Editing a minibinder against Solibacillus telomeric repeat-binding factor 2

A leucine on a strand, with acidic loops nearby, is the landmark of this site on telomeric repeat-binding factor 2 from Solibacillus. The starting binder, an 81-residue minibinder with three helices, lies across it. All structures and binding changes here come from computation, not experiment.

Target: MKKRWMLLLILILVLAACGKEEEETLLETDGTSTVYESEESLTHSMEGVTLKLDYTVNKVSAEPGELILEIKGTIENEYSQIVYYTPDFTIQTLEQDEIEQLSSSVENEQIMVNPQMETTFNVTYLIPQHIYDENKSLNMRVPAAFKEPESESSGDALGDFANWEIPIK

Starting binder: MKKKRGAKMSKKERREIKKFLKELFEENGLEFKSSMQEKIFLVEFRRIWKDNPDLSIEELKELFKEENADVLERLKERKKQ

Initially, binder helix 2 covers target Leu102, Ile68 and Thr32, while basic side chains on helix 1 pair with target Asp88 and Glu109. Each variant edits the baseline, meaning the best binder so far.

1. K33Y/S34H/R47Y ranks worse than the start. Binder loop residue Ser34 originally hydrogen-bonds to target Thr29, Lys33 grazes target Glu28, and Arg47 on helix 2 has no stable partner. The variant cannot be placed reliably, so the cause is unclear.

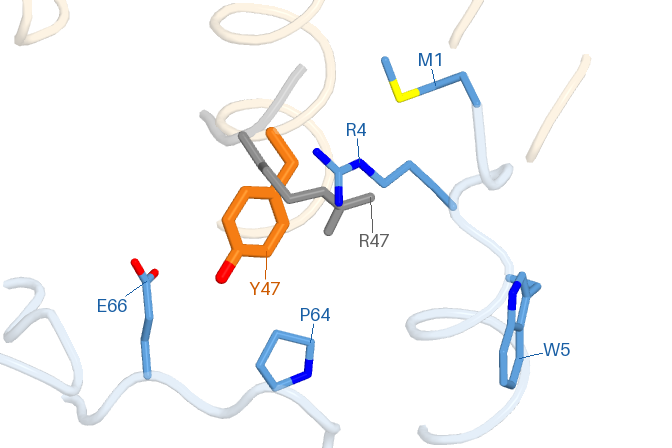
R47Y near target Pro64 and Glu66, with the old side chain gray, the new one orange and target residues blue. Each close-up shows one of several predicted models, with close polar atoms joined by dashes; the text follows the consensus of the predictions, so the two can differ.

2. With I40L, computed binding goes up. This helix 2 position trades target Thr32 for the more hydrophobic Leu26 and Val60, and the binder shifts, gaining hydrogen bonds to target Glu28, Asp30 and Thr124. Leucine branches farther from the backbone than isoleucine, which may fit this surface better. It becomes the baseline.

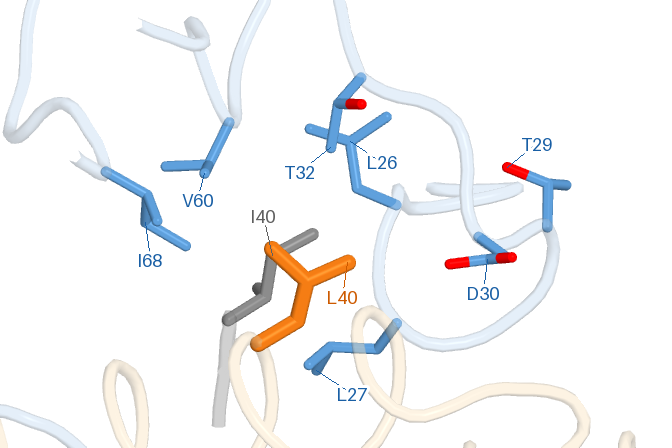
I40L with target Leu26, Thr32 and Val60.

3. K11Y/Q37R/R78Y underperforms badly in silico. The tyrosines remove the salt bridges from binder Lys11 to target Asp88 and from binder Arg78 to target Glu28, while Q37R replaces a hydrogen-bond partner of the target's Leu27 backbone. No dependable pose emerges. Lost charge pairing is plausible, but no edit is isolated.

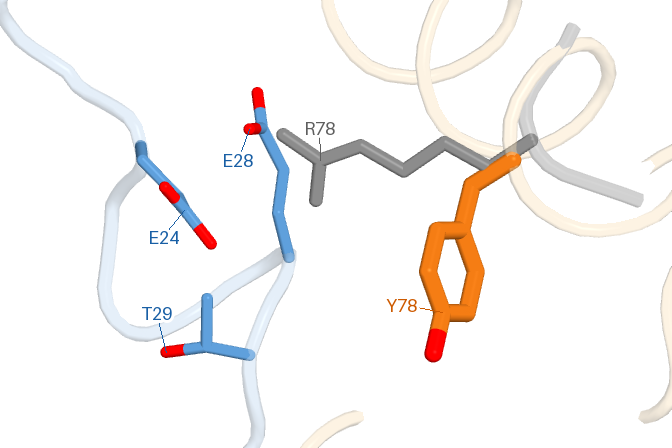
R78Y, overlaid on the earlier pose, with target Glu24, Glu28 and Thr29.

4. K79A leaves predicted binding essentially unchanged. Neither side chain at this helix 3 position holds a lasting target contact, and the baseline keeps lysine.

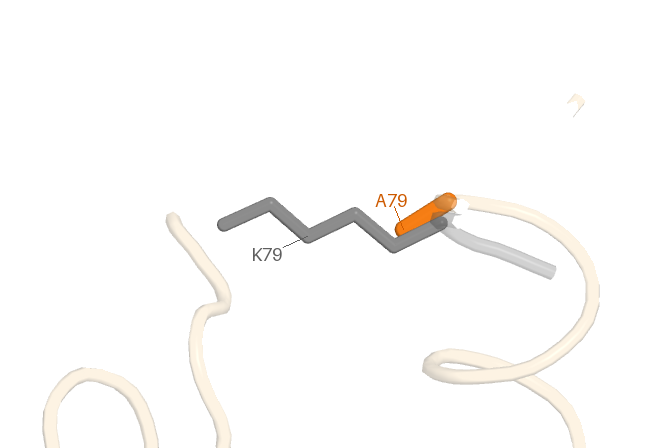
K79A, with no target residue close enough to draw.

5. F41N/L42V/L75P ranks far worse. In the baseline, binder Phe41, Leu42 and Leu75 rest against target Leu27, Leu102 and Glu28, respectively. The variant's placement is uncertain. Reduced hydrophobic surface on helix 2 and a proline disrupting helix 3 could each contribute.

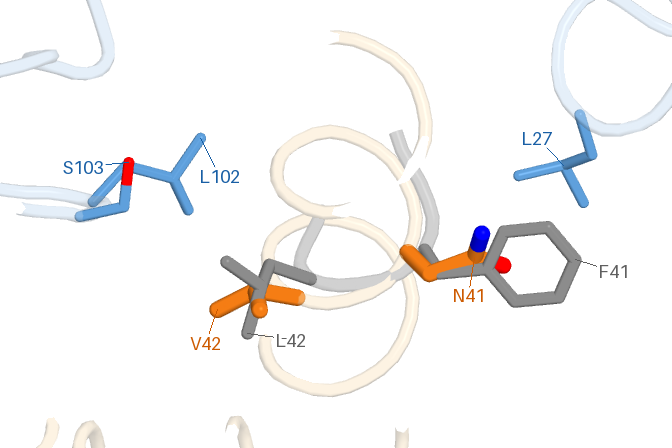
F41N/L42V, overlaid on the earlier pose, with target Leu27, Leu102 and Ser103.

6. E26A/S35D/V43L outperforms the baseline in silico, and all three edits carry forward. Binder positions 26 and 35 have no consistent target contact before or after. On helix 2, Val43 touches target Leu102, whereas Leu43 reaches target Val60 and Leu126. Better filling of this hydrophobic patch is the likely reason, though this variant alone cannot establish it.

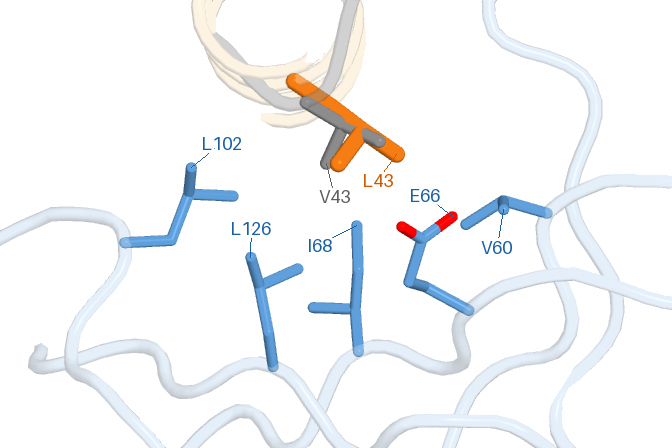
V43L among target Val60, Ile68, Leu102 and Leu126.

7. For K39Q/R46K/R74S, predicted binding is reduced. Binder Gln39 keeps a hydrogen bond to target Thr124 but lacks lysine's salt bridge to Glu70. Binder Lys46 holds target Glu100 but loses Glu66, and binder Ser74 touches target Leu27 where arginine paired with Glu28. The pose also moves, so no single loss can be blamed.

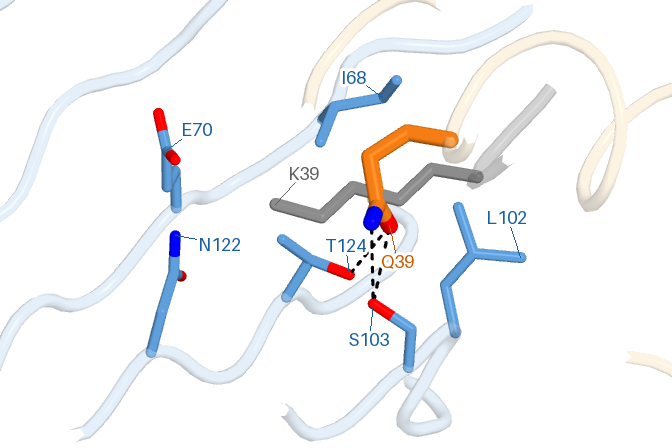
K39Q with target Glu70, Ser103, Asn122 and Thr124.

8. S34W/L43N/E44P sends computed binding sharply down. It replaces binder Ser34, which hydrogen-bonds to target Asp30, and makes position 43 polar where leucine meets target Val60 and Leu126. Binder Glu44 has no regular partner, but proline there may distort helix 2. Without a trustworthy pose, all three remain suspects.

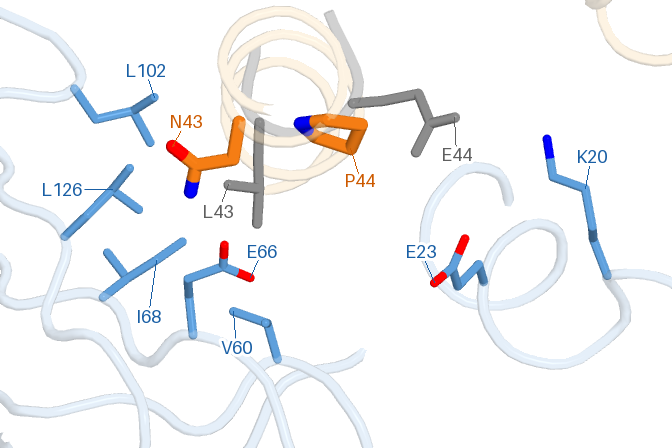
L43N/E44P, overlaid on the earlier pose, with target Val60, Leu102 and Leu126.

9. K39A ranks far better and becomes the baseline. On helix 2, Lys39 has a salt bridge to target Glu70 and hydrogen bonds to target Asn122 and Thr124; alanine merely sits against Thr124. The binder resettles, losing some contacts while its Asp35 gains a hydrogen bond to target Asn122 and its Lys18 one to the target's Val106 backbone. A small residue may let the helix seat better and avoid the cost of stripping water from a long polar side chain.

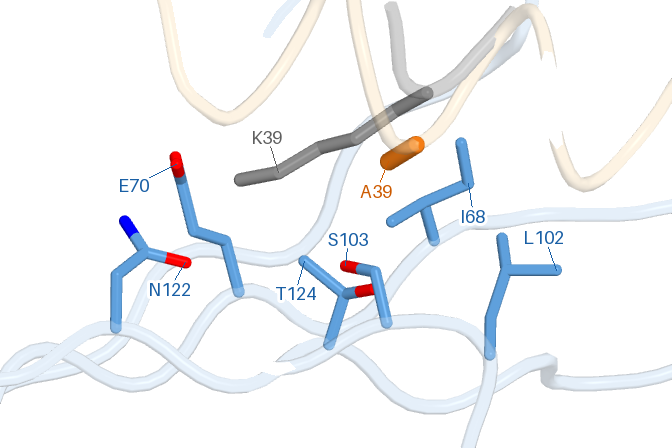
K39A with target Ile68, Glu70, Asn122 and Thr124.

10. K79A, tried on this newer baseline, ranks about the same. The position still does not engage the target with either side chain, and the edit is dropped.

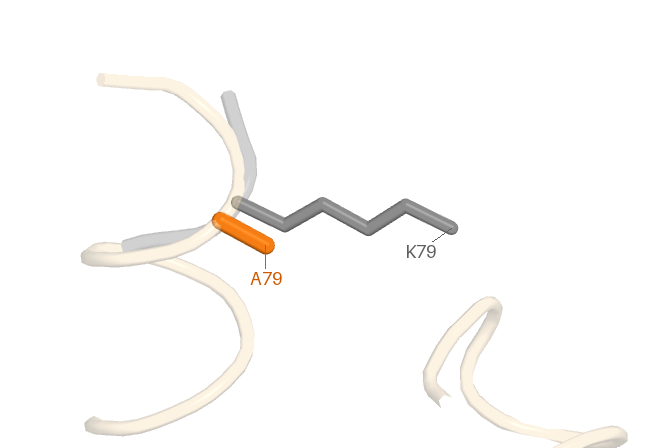
K79A, without any target residue in drawing range.

11. With R15Q/L42M/E44S, predicted binding is improved, and the set is kept. On helix 1, Gln15 hydrogen-bonds to target Glu109 in place of arginine's salt bridge. Binder Met42 stays on target Leu102 but lacks leucine's contact with Ser103, and position 44 remains unengaged. Binder Met9 regains a backbone hydrogen bond to target Glu100, and binder Arg14 returns to target Leu102. Flexible methionine may help this arrangement, but the credit cannot be divided.

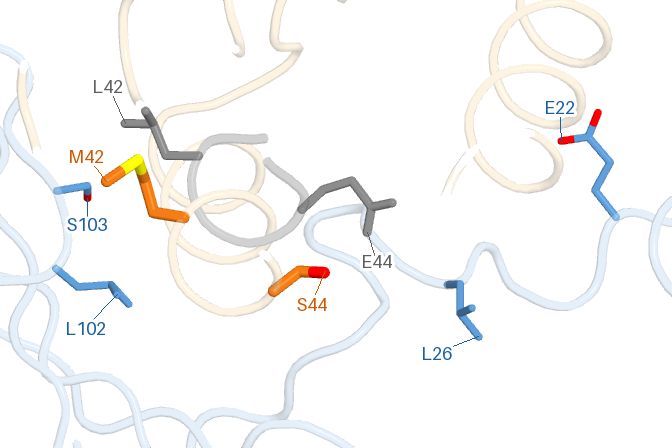
L42M/E44S with target Glu22, Leu26, Leu102 and Ser103.

12. K33H makes no real difference to computed binding. In the binder loop, histidine leans on target Thr29 where lysine only brushes Glu28. The new contact brings no evident benefit, so Lys33 stays.

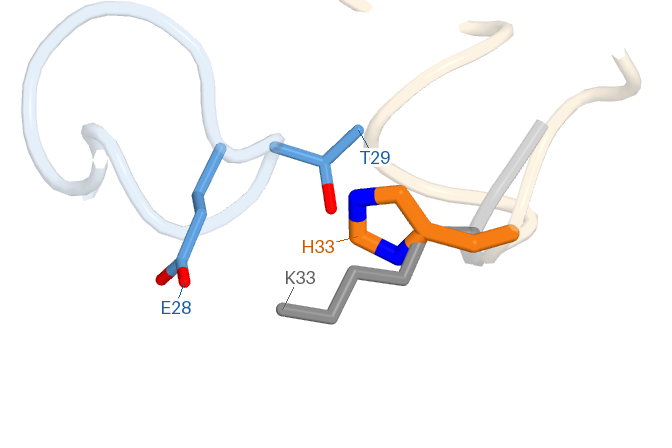
K33H beside target Glu28 and Thr29.

13. E67Q ranks roughly level with the baseline. Glu67 on helix 3 has no persistent partner, and glutamine only skims target Leu11, Val14, Leu15 and Glu22, probably too lightly to matter. It is not kept.

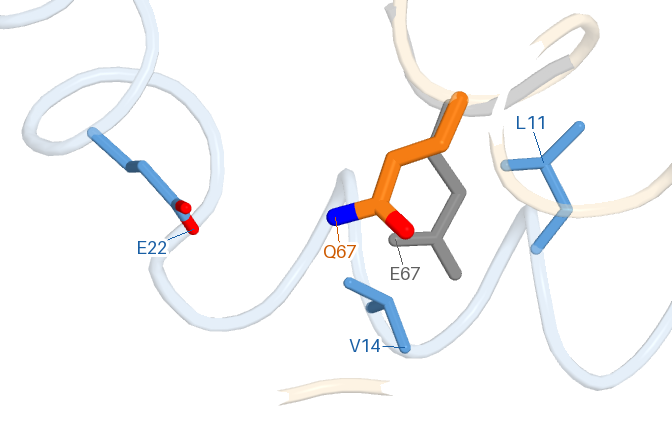
E67Q, with the old binder overlaid on the new pose, near target Leu11, Val14 and Glu22.

14. After R46H, predicted binding is about unchanged. Both side chains lie against target Glu100 and Leu126, with histidine turning the Glu100 salt bridge into a hydrogen bond. Packing plus a polar contact may be enough at this helix 2 position. The baseline retains arginine.

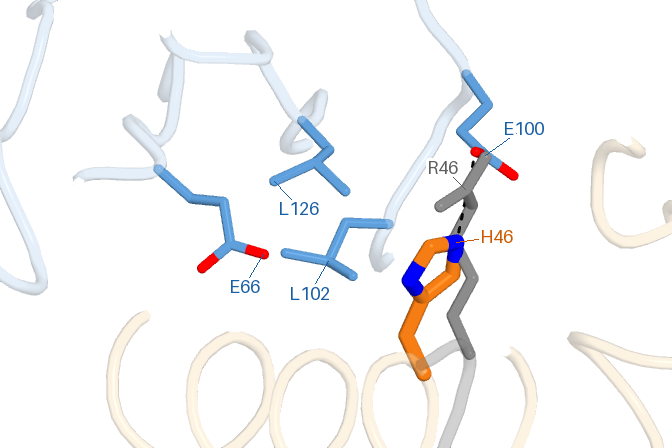
R46H with target Glu66, Glu100, Leu102 and Leu126.

15. L43V underperforms by a wide margin in silico. Valine keeps target Leu102 and picks up Ile68, but loses Val60 and Leu126. This lone reversal shows that binder Leu43 matters to the prediction, probably through its longer reach, and supports the reading of variant 6.

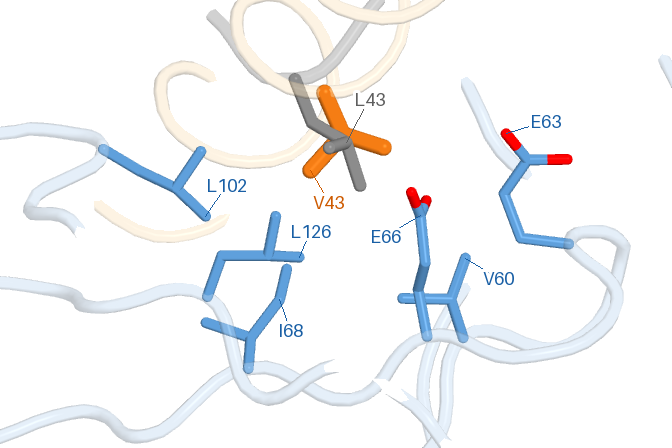
L43V among target Val60, Ile68, Leu102 and Leu126.

16. Q37N/D70Y/R74K ranks about even and is not adopted. Binder Asn37 and Tyr70 make glancing contact with target Leu26 and Glu23, where their predecessors have no firm partner. Binder Lys74 rests on target Leu27 instead of grazing Glu24. A hydrogen bond gained at the target's Leu27 backbone may offset one lost at Asn122.

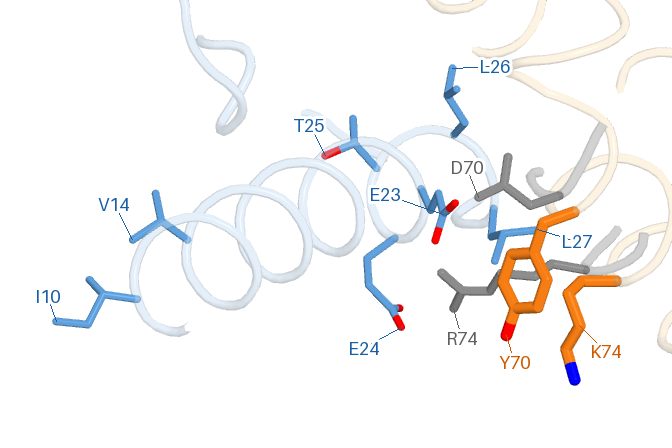
D70Y/R74K near target Glu23, Glu24 and Leu27.

The best design is variant 11, which carries R15Q/E26A/S35D/K39A/I40L/L42M/V43L/E44S. It ranks far better than the start, and its interface is modelled with confidence.

Final binder: MKKKRGAKMSKKERQEIKKFLKELFAENGLEFKSDMQEALFMLSFRRIWKDNPDLSIEELKELFKEENADVLERLKERKKQ

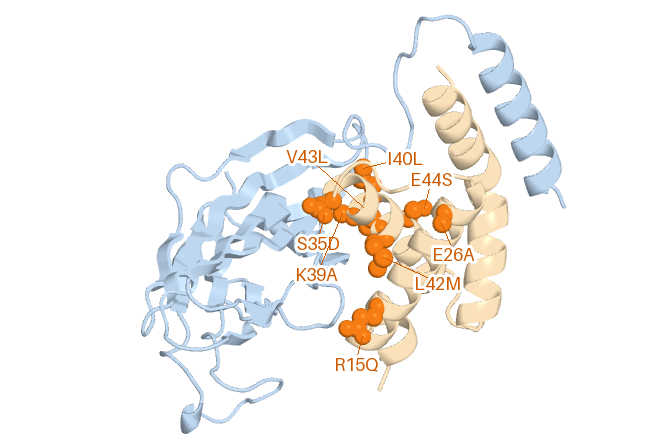
The final complex, with the target pale blue, the binder pale orange and side chains that differ from the start as orange spheres.

The predictions favor a hydrophobic helix 2 face fitted to the target's strands. The clearest preferences are leucine at binder position 43, spanning target Val60, Leu102 and Leu126; leucine at 40, against target Thr32 and Val60; and a small alanine at 39, over target Thr124. Binder Met36 and Met42 extend that face, though neither is tested alone.

Around this core, the favored design meets acidic residues with basic or polar ones: binder Lys11, Gln15, Lys22, Arg46 and Arg47 pair with target Asp88, Glu109, Glu107, Glu100 and Glu66, respectively. Histidine serves about as well at 46, and the single edits at 33, 67 and 79 change little. The predictions argue against a shorter side chain at 43 and against lysine at 39, despite its salt bridge. On the weaker evidence of combined edits, they also disfavor prolines within helices, polar replacements for hydrophobic contacts, and removing several peripheral salt bridges at once.